# Design review: a minibinder for a lactococcin 972 family bacteriocin

The binder covers a patch of the target that joins the face of a β-sheet, an exposed strand edge, the loop leading into that strand and the N-terminal helix. The target is a lactococcin 972 family bacteriocin from the Bacillus subtilis group, and the binder is an 86-residue miniprotein with three helices and a short strand.

Target sequence: MDETRDLIQIMKLTKTKAGGGTWYHGFEDDQVKSNYNHTKKTHKSSAKAGGERFFSSKWKKKDEGYTYASVYATLFGNRAYWDTK

Starting binder sequence: MSEEEIKKLLEELKKIDAELKSLLIKVKKGEISPEIRKKIMELFDKMLELLKEIEKKEKELHKGKFASYDEPIIQAWKEEFEKKYQ

This is the structural model for those sequences.
Amino acid sequence: MDETRDLIQIMKLTKTKAGGGTWYHGFEDDQVKSNYNHTKKTHKSSAKAGGERFFSSKWKKKDEGYTYASVYATLFGNRAYWDTK
Amino acid sequence: MSEEEIKKLLEELKKIDAELKSLLIKVKKGEISPEIRKKIMELFDKMLELLKEIEKKEKELHKGKFASYDEPIIQAWKEEFEKKYQ
């Protein structure tokens, strides 16, 4: 619905610290996005929408830079993920 | 098990959303009553309750390594409705 799209725009990409890494997550260009970097650990990111739309980056090694993941958003089930190993 | 349970809860949310939107169409046409307002508020509250349950199950499944955006969106929607149709 149009009002729901407007509300999603309030949740623009936000920078947070997560698991010792740097995580940009939220909404941009009608997409839920998950961009993640870690300077000491192998890392990746993923995004999901509607319980069905899903994209997972490949693993990057420490200091190889950000992983990027995004999918077009839906009304419910918008998720951004990060992981390390 | 937990993944299938989350999908079922998401399908329940979709049904509640459809009912809510149908009532909001009536409200937009000027067909608002204490009964319709009460039902809409109940649907918002049920959606928020389900979202909390889904987040709990997802935290267990993904060990907290994620963010969910559904609850803030629905809470903002509920608040806009309350402000507009006191």

All structures and outcomes here are computed estimates of the interface, untested by experiment. Each step makes substitutions in the template, the best design so far, and is judged against it.

## 1. Positions 21, 58 and 70

Changing the binder's lysine 21 to isoleucine, glutamate 58 to phenylalanine and aspartate 70 to glutamate is predicted to be damaging. Ile21 loses a faint contact with the target's Leu75. Phe58, in the second helix, still lies against the target's Arg79 but cannot form a salt bridge, whereas Glu70, in the third, keeps its own bridge to that arginine. The missing charge at 58 is a plausible cause, though it is not isolated here.

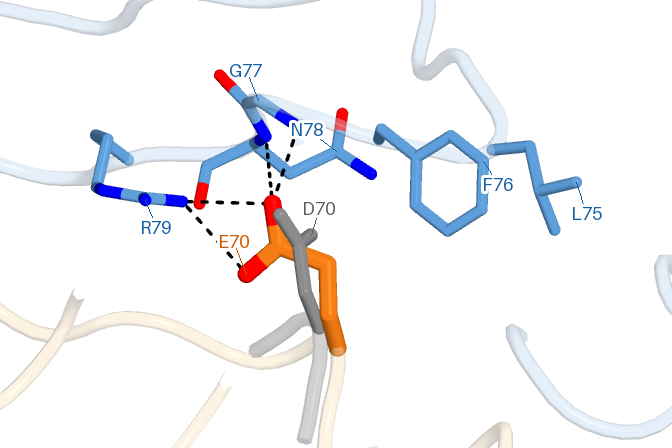
Aspartate 70 to glutamate beside the target's Leu75 to Arg79, with the old side chain gray, the new one orange and target residues blue. Here and below, any dashes link polar atoms that lie close in one sampled model; the text goes by what most predictions agree on, which may be fewer bonds.

## 2. Position 72

Proline 72 to glutamate is predicted to be tolerated. Both side chains rest on the target's Met11 from the binder's third helix, so this contact does not seem to need the proline ring. The template stays as it is.

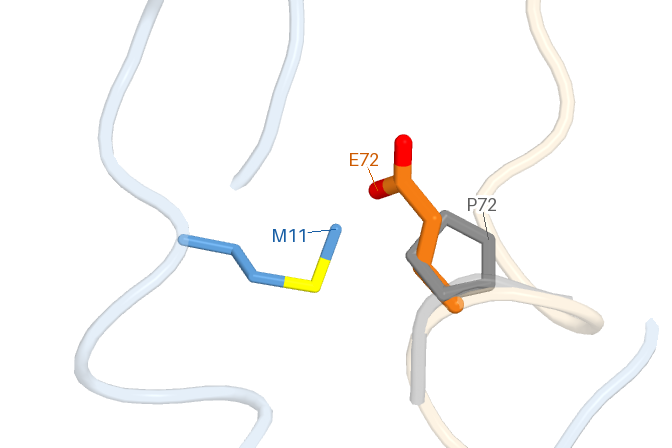
Proline 72 to glutamate next to the target's Met11.

## 3. Positions 10 and 77

With leucine 10 to isoleucine and tryptophan 77 to phenylalanine, predicted binding is about the same. Binder position 10 makes no lasting contact either way. Phe77 keeps tryptophan's contact with the target's Leu7 and adds Glu3, Thr4 and Leu75, while the binder's Met47 leaves the target's Phe76. A smaller aromatic ring appears to serve here, but neither substitution is kept.

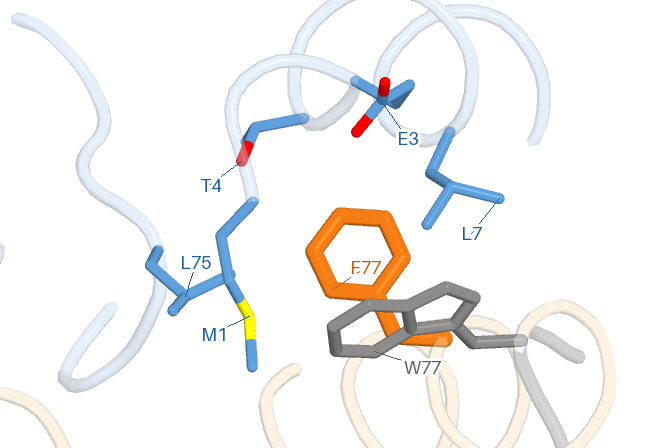
Tryptophan 77 to phenylalanine among the target's Met1, Glu3, Thr4, Leu7 and Leu75.

## 4. Position 67

Alanine 67 to leucine leaves predicted binding essentially unchanged. This residue of the binder's strand touches the target's Trp23 and hydrogen-bonds, backbone to backbone, with its Ala80. Leucine does the same, and its extra bulk brings no evident gain, so alanine stays.

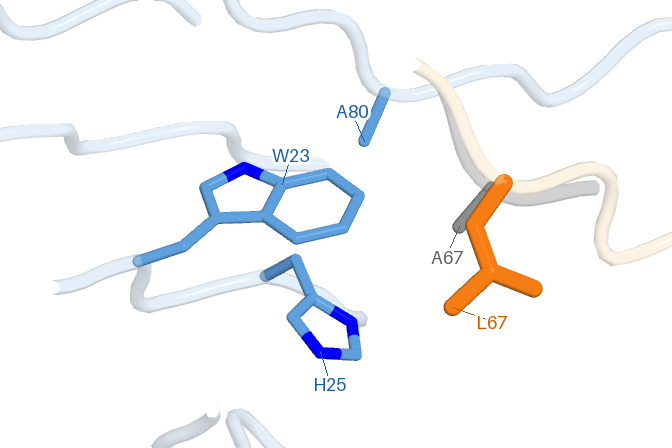
Alanine 67 to leucine near the target's Trp23, His25 and Ala80.

## 5. Position 70

Aspartate 70 to tryptophan is predicted to be severely damaging. The binder's aspartate lies against the target's Phe76, hydrogen-bonds to the Gly77 backbone and forms a salt bridge with Arg79. With tryptophan, the binder cannot be placed reliably. A bulky, neutral ring probably cannot stand in for a compact carboxylate at this polar site.

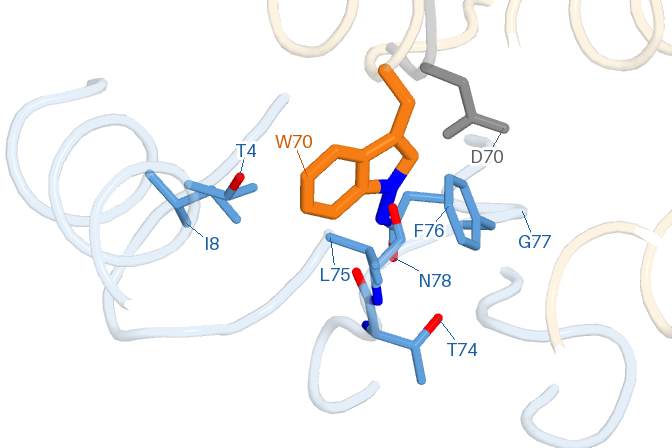
Aspartate 70 to tryptophan with the target's Thr4, Ile8 and Thr74 to Asn78.

## 6. Positions 65, 67 and 70

Predicted binding is far weaker after lysine 65 to methionine, alanine 67 to valine and aspartate 70 to glutamine. No dependable arrangement emerges, so only the old contacts can be read. The binder's Lys65 pairs with the target's Asp83, and its Asp70 with the target's Arg79. Neutralizing both removes salt bridges at either end of the binder's strand, a likely cause, although valine may contribute.

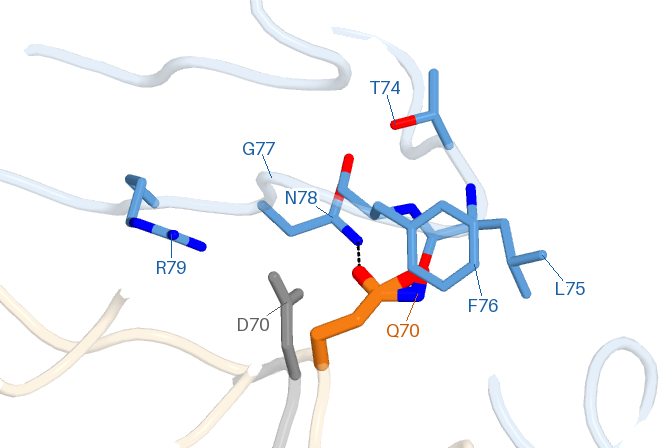
Aspartate 70 to glutamine beside the target's Thr74 to Arg79.

## 7. Position 69

Tyrosine 69 to methionine weakens predicted binding. From the loop after the binder's strand, tyrosine nestles among the target's Met11, Gly26, Phe27, Val32 and Asn78 to Ala80, hydrogen-bonding to His25 and the Gly26 backbone. Methionine retains most of the packing and gains a backbone bond to Asn78, but loses Met11 and tyrosine's hydrogen bonds. The pocket seems to reward a ring with a polar tip.

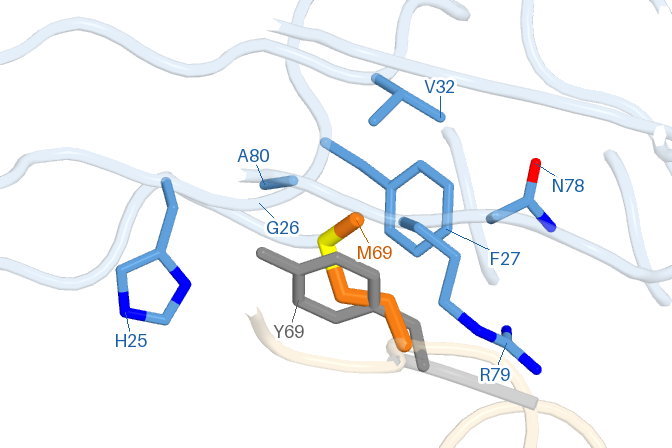
Tyrosine 69 to methionine among the target's His25 to Phe27, Val32 and Asn78 to Ala80.

## 8. Position 80

Glutamate 80 to arginine is predicted to be strongly advantageous. In the binder's third helix, glutamate only grazes the target's Leu7, while the longer arginine settles against it. The target's Glu3 and Asp6 are close by, so reversing the charge probably helps as well, and later models show Arg80 forming salt bridges with both. This design becomes the template.

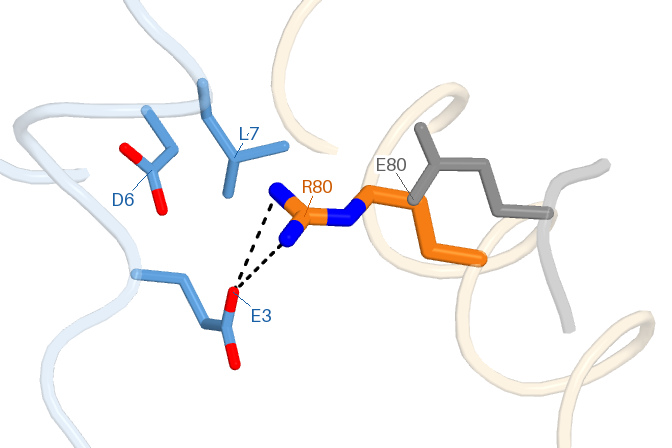
Glutamate 80 to arginine facing the target's Glu3, Asp6 and Leu7.

## 9. Positions 17, 58 and 70

Combining aspartate 17 to lysine, glutamate 58 to glycine and aspartate 70 to phenylalanine makes predicted binding much weaker. The binder's position becomes too uncertain to describe. Its Asp17 had touched the target's Phe76, and both acids that paired with the target's Arg79 are gone. Their loss is a reasonable explanation, and glycine may also loosen the second helix.

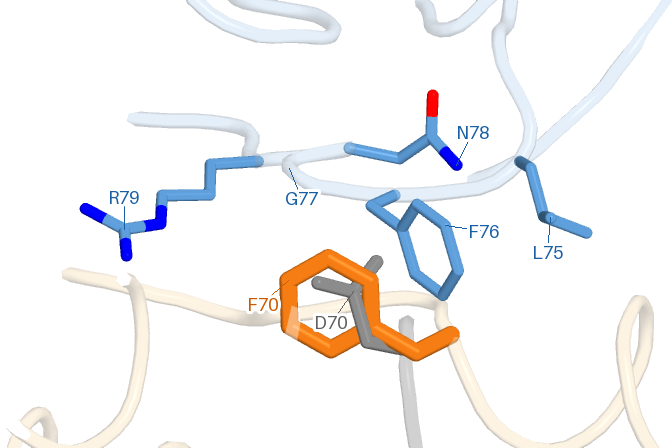
Aspartate 70 to phenylalanine beside the target's Leu75 to Arg79.

## 10. Position 58

On its own, glutamate 58 to leucine is predicted to be damaging. Leucine still touches the target's Arg79, but the salt bridge disappears, as do the binder's Phe66 contact and Ser68 hydrogen bond with that arginine. New salt bridges from the binder's first helix to the target's Lys48 and Glu52 do not compensate. Glu58 may hold Arg79 where the binder's strand can engage it.

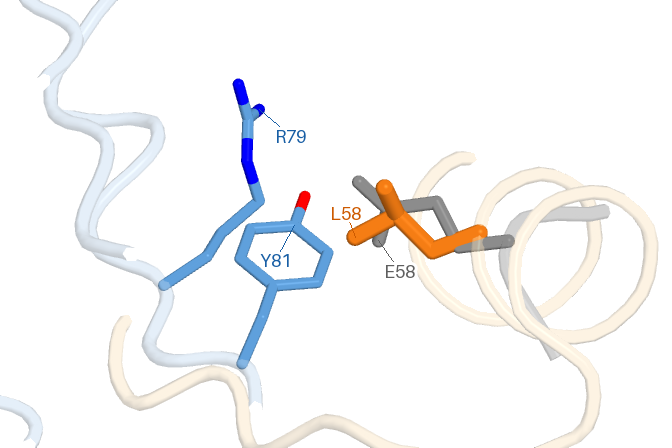
Glutamate 58 to leucine near the target's Arg79 and Tyr81.

## 11. Positions 14 and 58

Predicted binding is weaker with lysine 14 to tyrosine and glutamate 58 to arginine. The binder's Tyr14 stays on the target's Phe76 but gives up lysine's salt bridge to Glu52. Arg58 puts a positive charge beside the target's Arg79, which again loses the binder's Phe66 and Ser68. Repulsion is a likely contributor, consistent with a preference for an acid at 58.

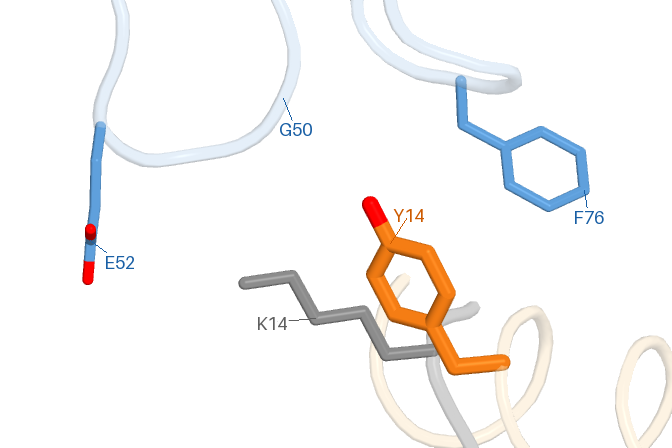
Lysine 14 to tyrosine with the target's Gly50, Glu52 and Phe76.

## 12. Positions 14, 67 and 80

Together, lysine 14 to glutamate, alanine 67 to methionine and arginine 80 to glutamate are predicted to be highly damaging. The binder's Met67 keeps its strand pairing and additionally reaches the target's His25. Glu14 loses the target's Glu52 and Phe76, and Glu80 loses its Leu7. Undoing the large gain of step 8 could explain much of the drop.

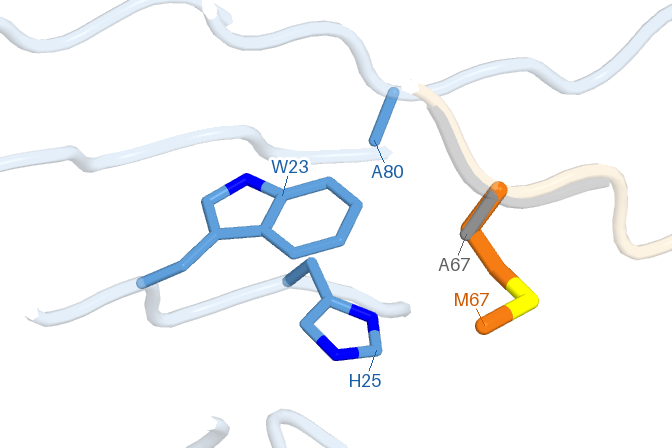
Alanine 67 to methionine near the target's Trp23, His25 and Ala80.

## 13. Positions 13 and 66

Leucine 13 to valine with phenylalanine 66 to isoleucine gives stronger predicted binding. The binder's Val13 still meets the target's Phe76, and Ile66 still meets its Arg79 and Tyr81. The binder's Asp70 even loses a backbone hydrogen bond to the target's Asn78, so the contacts do not explain the gain. Isoleucine's β-branched shape generally suits strands, but neither substitution is tested alone. Both enter the template.

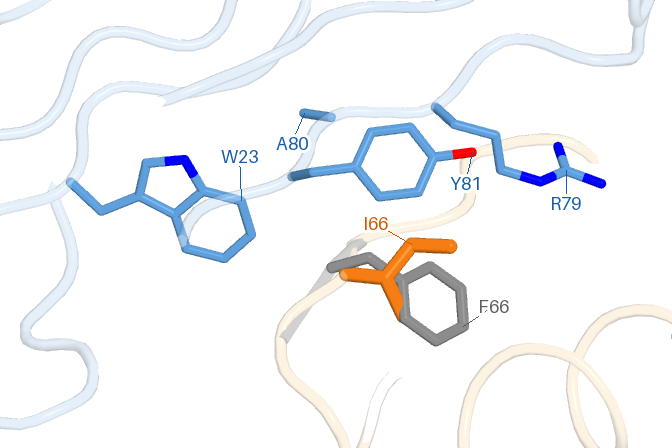
Phenylalanine 66 to isoleucine with the target's Trp23 and Arg79 to Tyr81.

## 14. Positions 62, 65 and 66

The set of histidine 62 to tyrosine, lysine 65 to serine and isoleucine 66 to valine is predicted to be damaging. Tyr62 and Val66 keep their predecessors' partners. Ser65, in the loop before the binder's strand, retains the backbone bond to the target's Trp82 but loses the salt bridge to Asp83. That loss may matter, as may the binder's Ile73 slipping off the target's Leu7 and Ile10.

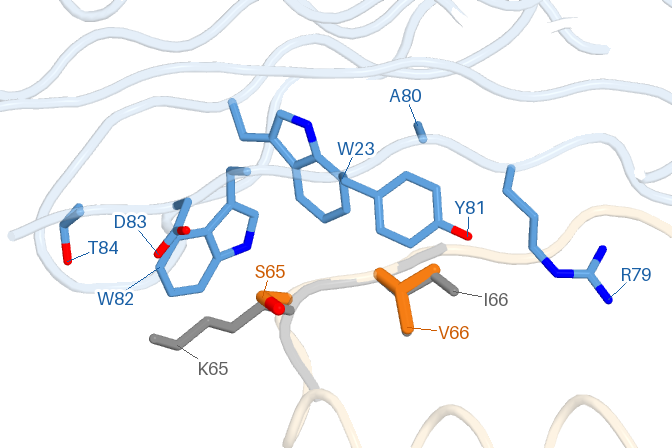
Lysine 65 to serine and isoleucine 66 to valine with the target's Trp23 and Arg79 to Thr84.

## 15. Position 65

Lysine 65 to isoleucine alone makes predicted binding far weaker. Isoleucine touches the target's Trp82 but loses both the backbone hydrogen bond to it and the salt bridge to Asp83. Serine preserved that backbone bond and its design suffered less, which suggests that loop shape matters here alongside charge.

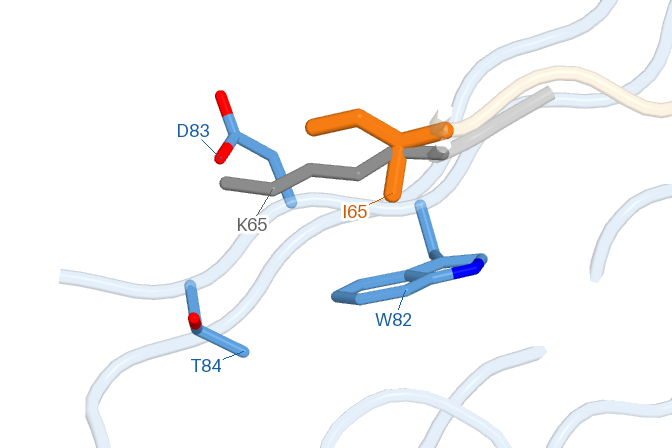
Lysine 65 to isoleucine beside the target's Trp82, Asp83 and Thr84.

## 16. Positions 25 and 62

Isoleucine 25 to glutamate and histidine 62 to tyrosine are predicted to be tolerated together. The binder's Glu25 merely brushes the target's Met1, and Tyr62 takes over histidine's contact with its Tyr81. Either ring seems adequate, making tyrosine an unlikely cause of the decline in step 14. The template is unchanged.

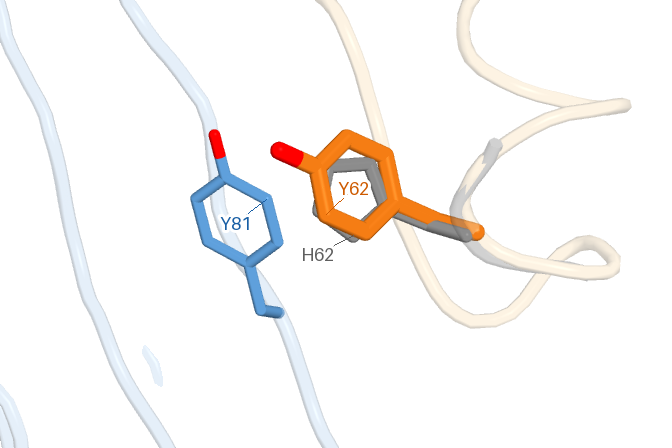
Histidine 62 to tyrosine against the target's Tyr81.

## 17. Positions 14, 17 and 51

Lysine 14 to aspartate, aspartate 17 to phenylalanine and leucine 51 to phenylalanine are jointly predicted to be advantageous. In the binder's first helix, Asp14 largely withdraws from the target's Phe76, while Phe17 keeps that contact and extends to Met1 and Leu75. Phe51 reaches the same target ring from the second helix, where leucine had no stable contact. Better burial of this nonpolar loop probably explains the gain, though the credit cannot be divided. All three are carried forward.

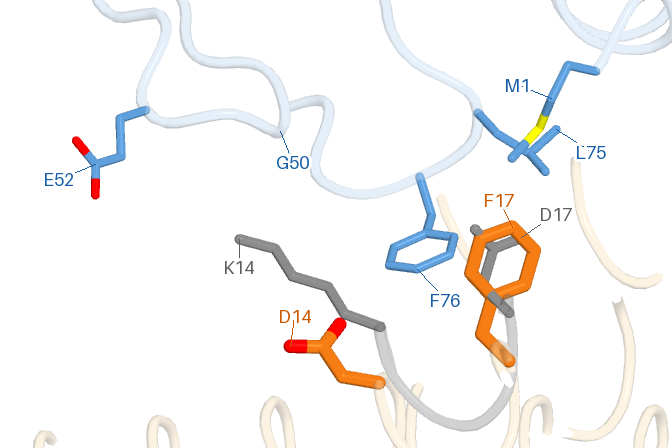
Aspartate 17 to phenylalanine and lysine 14 to aspartate with the target's Met1, Gly50, Glu52, Leu75 and Phe76.

## 18. Positions 62 and 70

Predicted binding falls sharply with histidine 62 to valine and aspartate 70 to tryptophan. The binder's Val62 still touches the target's Tyr81. Trp70 lies against the target's Gly77 and Arg79 without aspartate's hydrogen bond or salt bridge, and the binder's Ser68 also loses that arginine. Given step 5, tryptophan is the likelier cause.

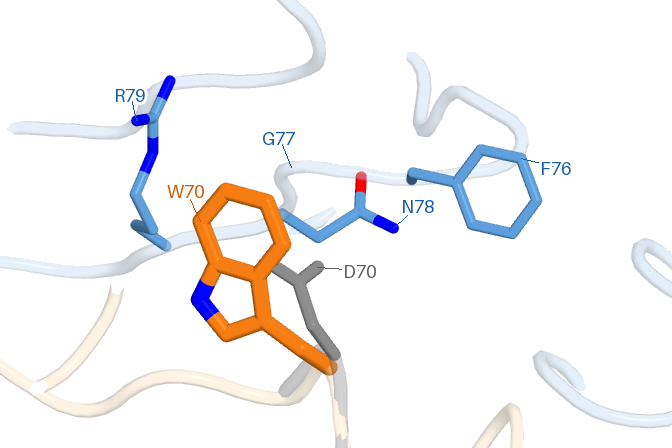
Aspartate 70 to tryptophan beside the target's Phe76 to Arg79.

## 19. Positions 17, 77 and 80

Phenylalanine 17 to aspartate, tryptophan 77 to arginine and arginine 80 to isoleucine weaken predicted binding. The binder's Asp17 loses the target's Met1 and Leu75. Arg77 gains a salt bridge to the target's Glu3 but also loses Leu75, and Ile80 gives up arginine's bridges to Glu3 and Asp6. The relocated charge apparently cannot make up for the combined losses.

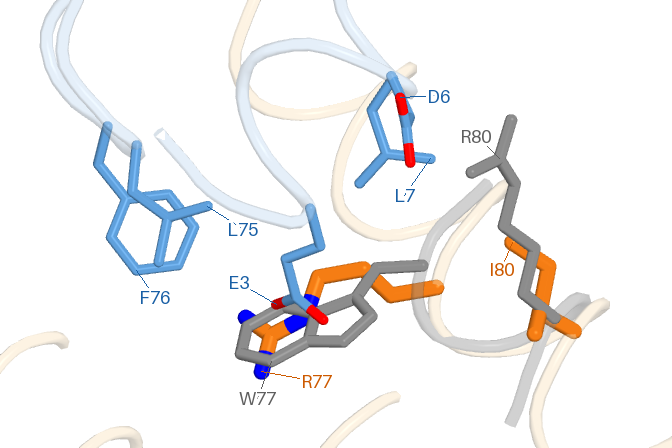
Tryptophan 77 to arginine and arginine 80 to isoleucine with the target's Glu3, Asp6, Leu7, Leu75 and Phe76.

## The resulting design

The best design is the template from step 17, which has a confidently modelled interface and far stronger predicted binding than the start. It carries Arg80 from step 8, Val13 and Ile66 from step 13, and Asp14, Phe17 and Phe51 from step 17.

Final binder sequence: MSEEEIKKLLEEVDKIFAELKSLLIKVKKGEISPEIRKKIMELFDKMLELFKEIEKKEKELHKGKIASYDEPIIQAWKERFEKKYQ

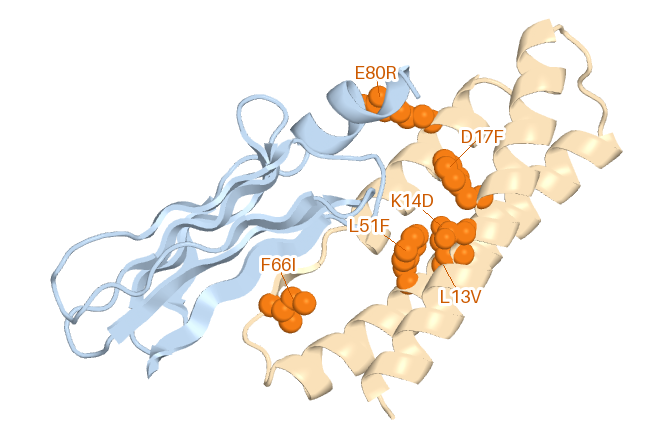
The final complex, with the target pale blue, the binder pale orange and side chains that differ from the start as orange spheres.

## What the predictions favor

The predictions favor matching the target's charges. Its Arg79 wants acids at binder positions 58 and 70, preferably glutamate and aspartate respectively, with Ser68 hydrogen-bonding alongside. Its Asp83 wants lysine at 65, and the acidic face of its helix suits arginine at 80.

Between these anchors, the models favor backbone pairing from binder residues 65 and 67 to the target's edge strand, and tyrosine at 69 in the pocket by the target's His25. Nonpolar side chains at binder positions 13, 17, 47 and 51 cover the target's Phe76, while Ile73 and an aromatic at 77 cover its Leu7. Phe17, Phe51, Val13 and Ile66 are supported only in combination, and binder positions 62, 67 and 72 allow some variety.

The substitutions to avoid, on these predictions, are bulky or neutral residues at binder position 70, loss of the acid at 58, isoleucine at 65, methionine at 69 and an acid at 80.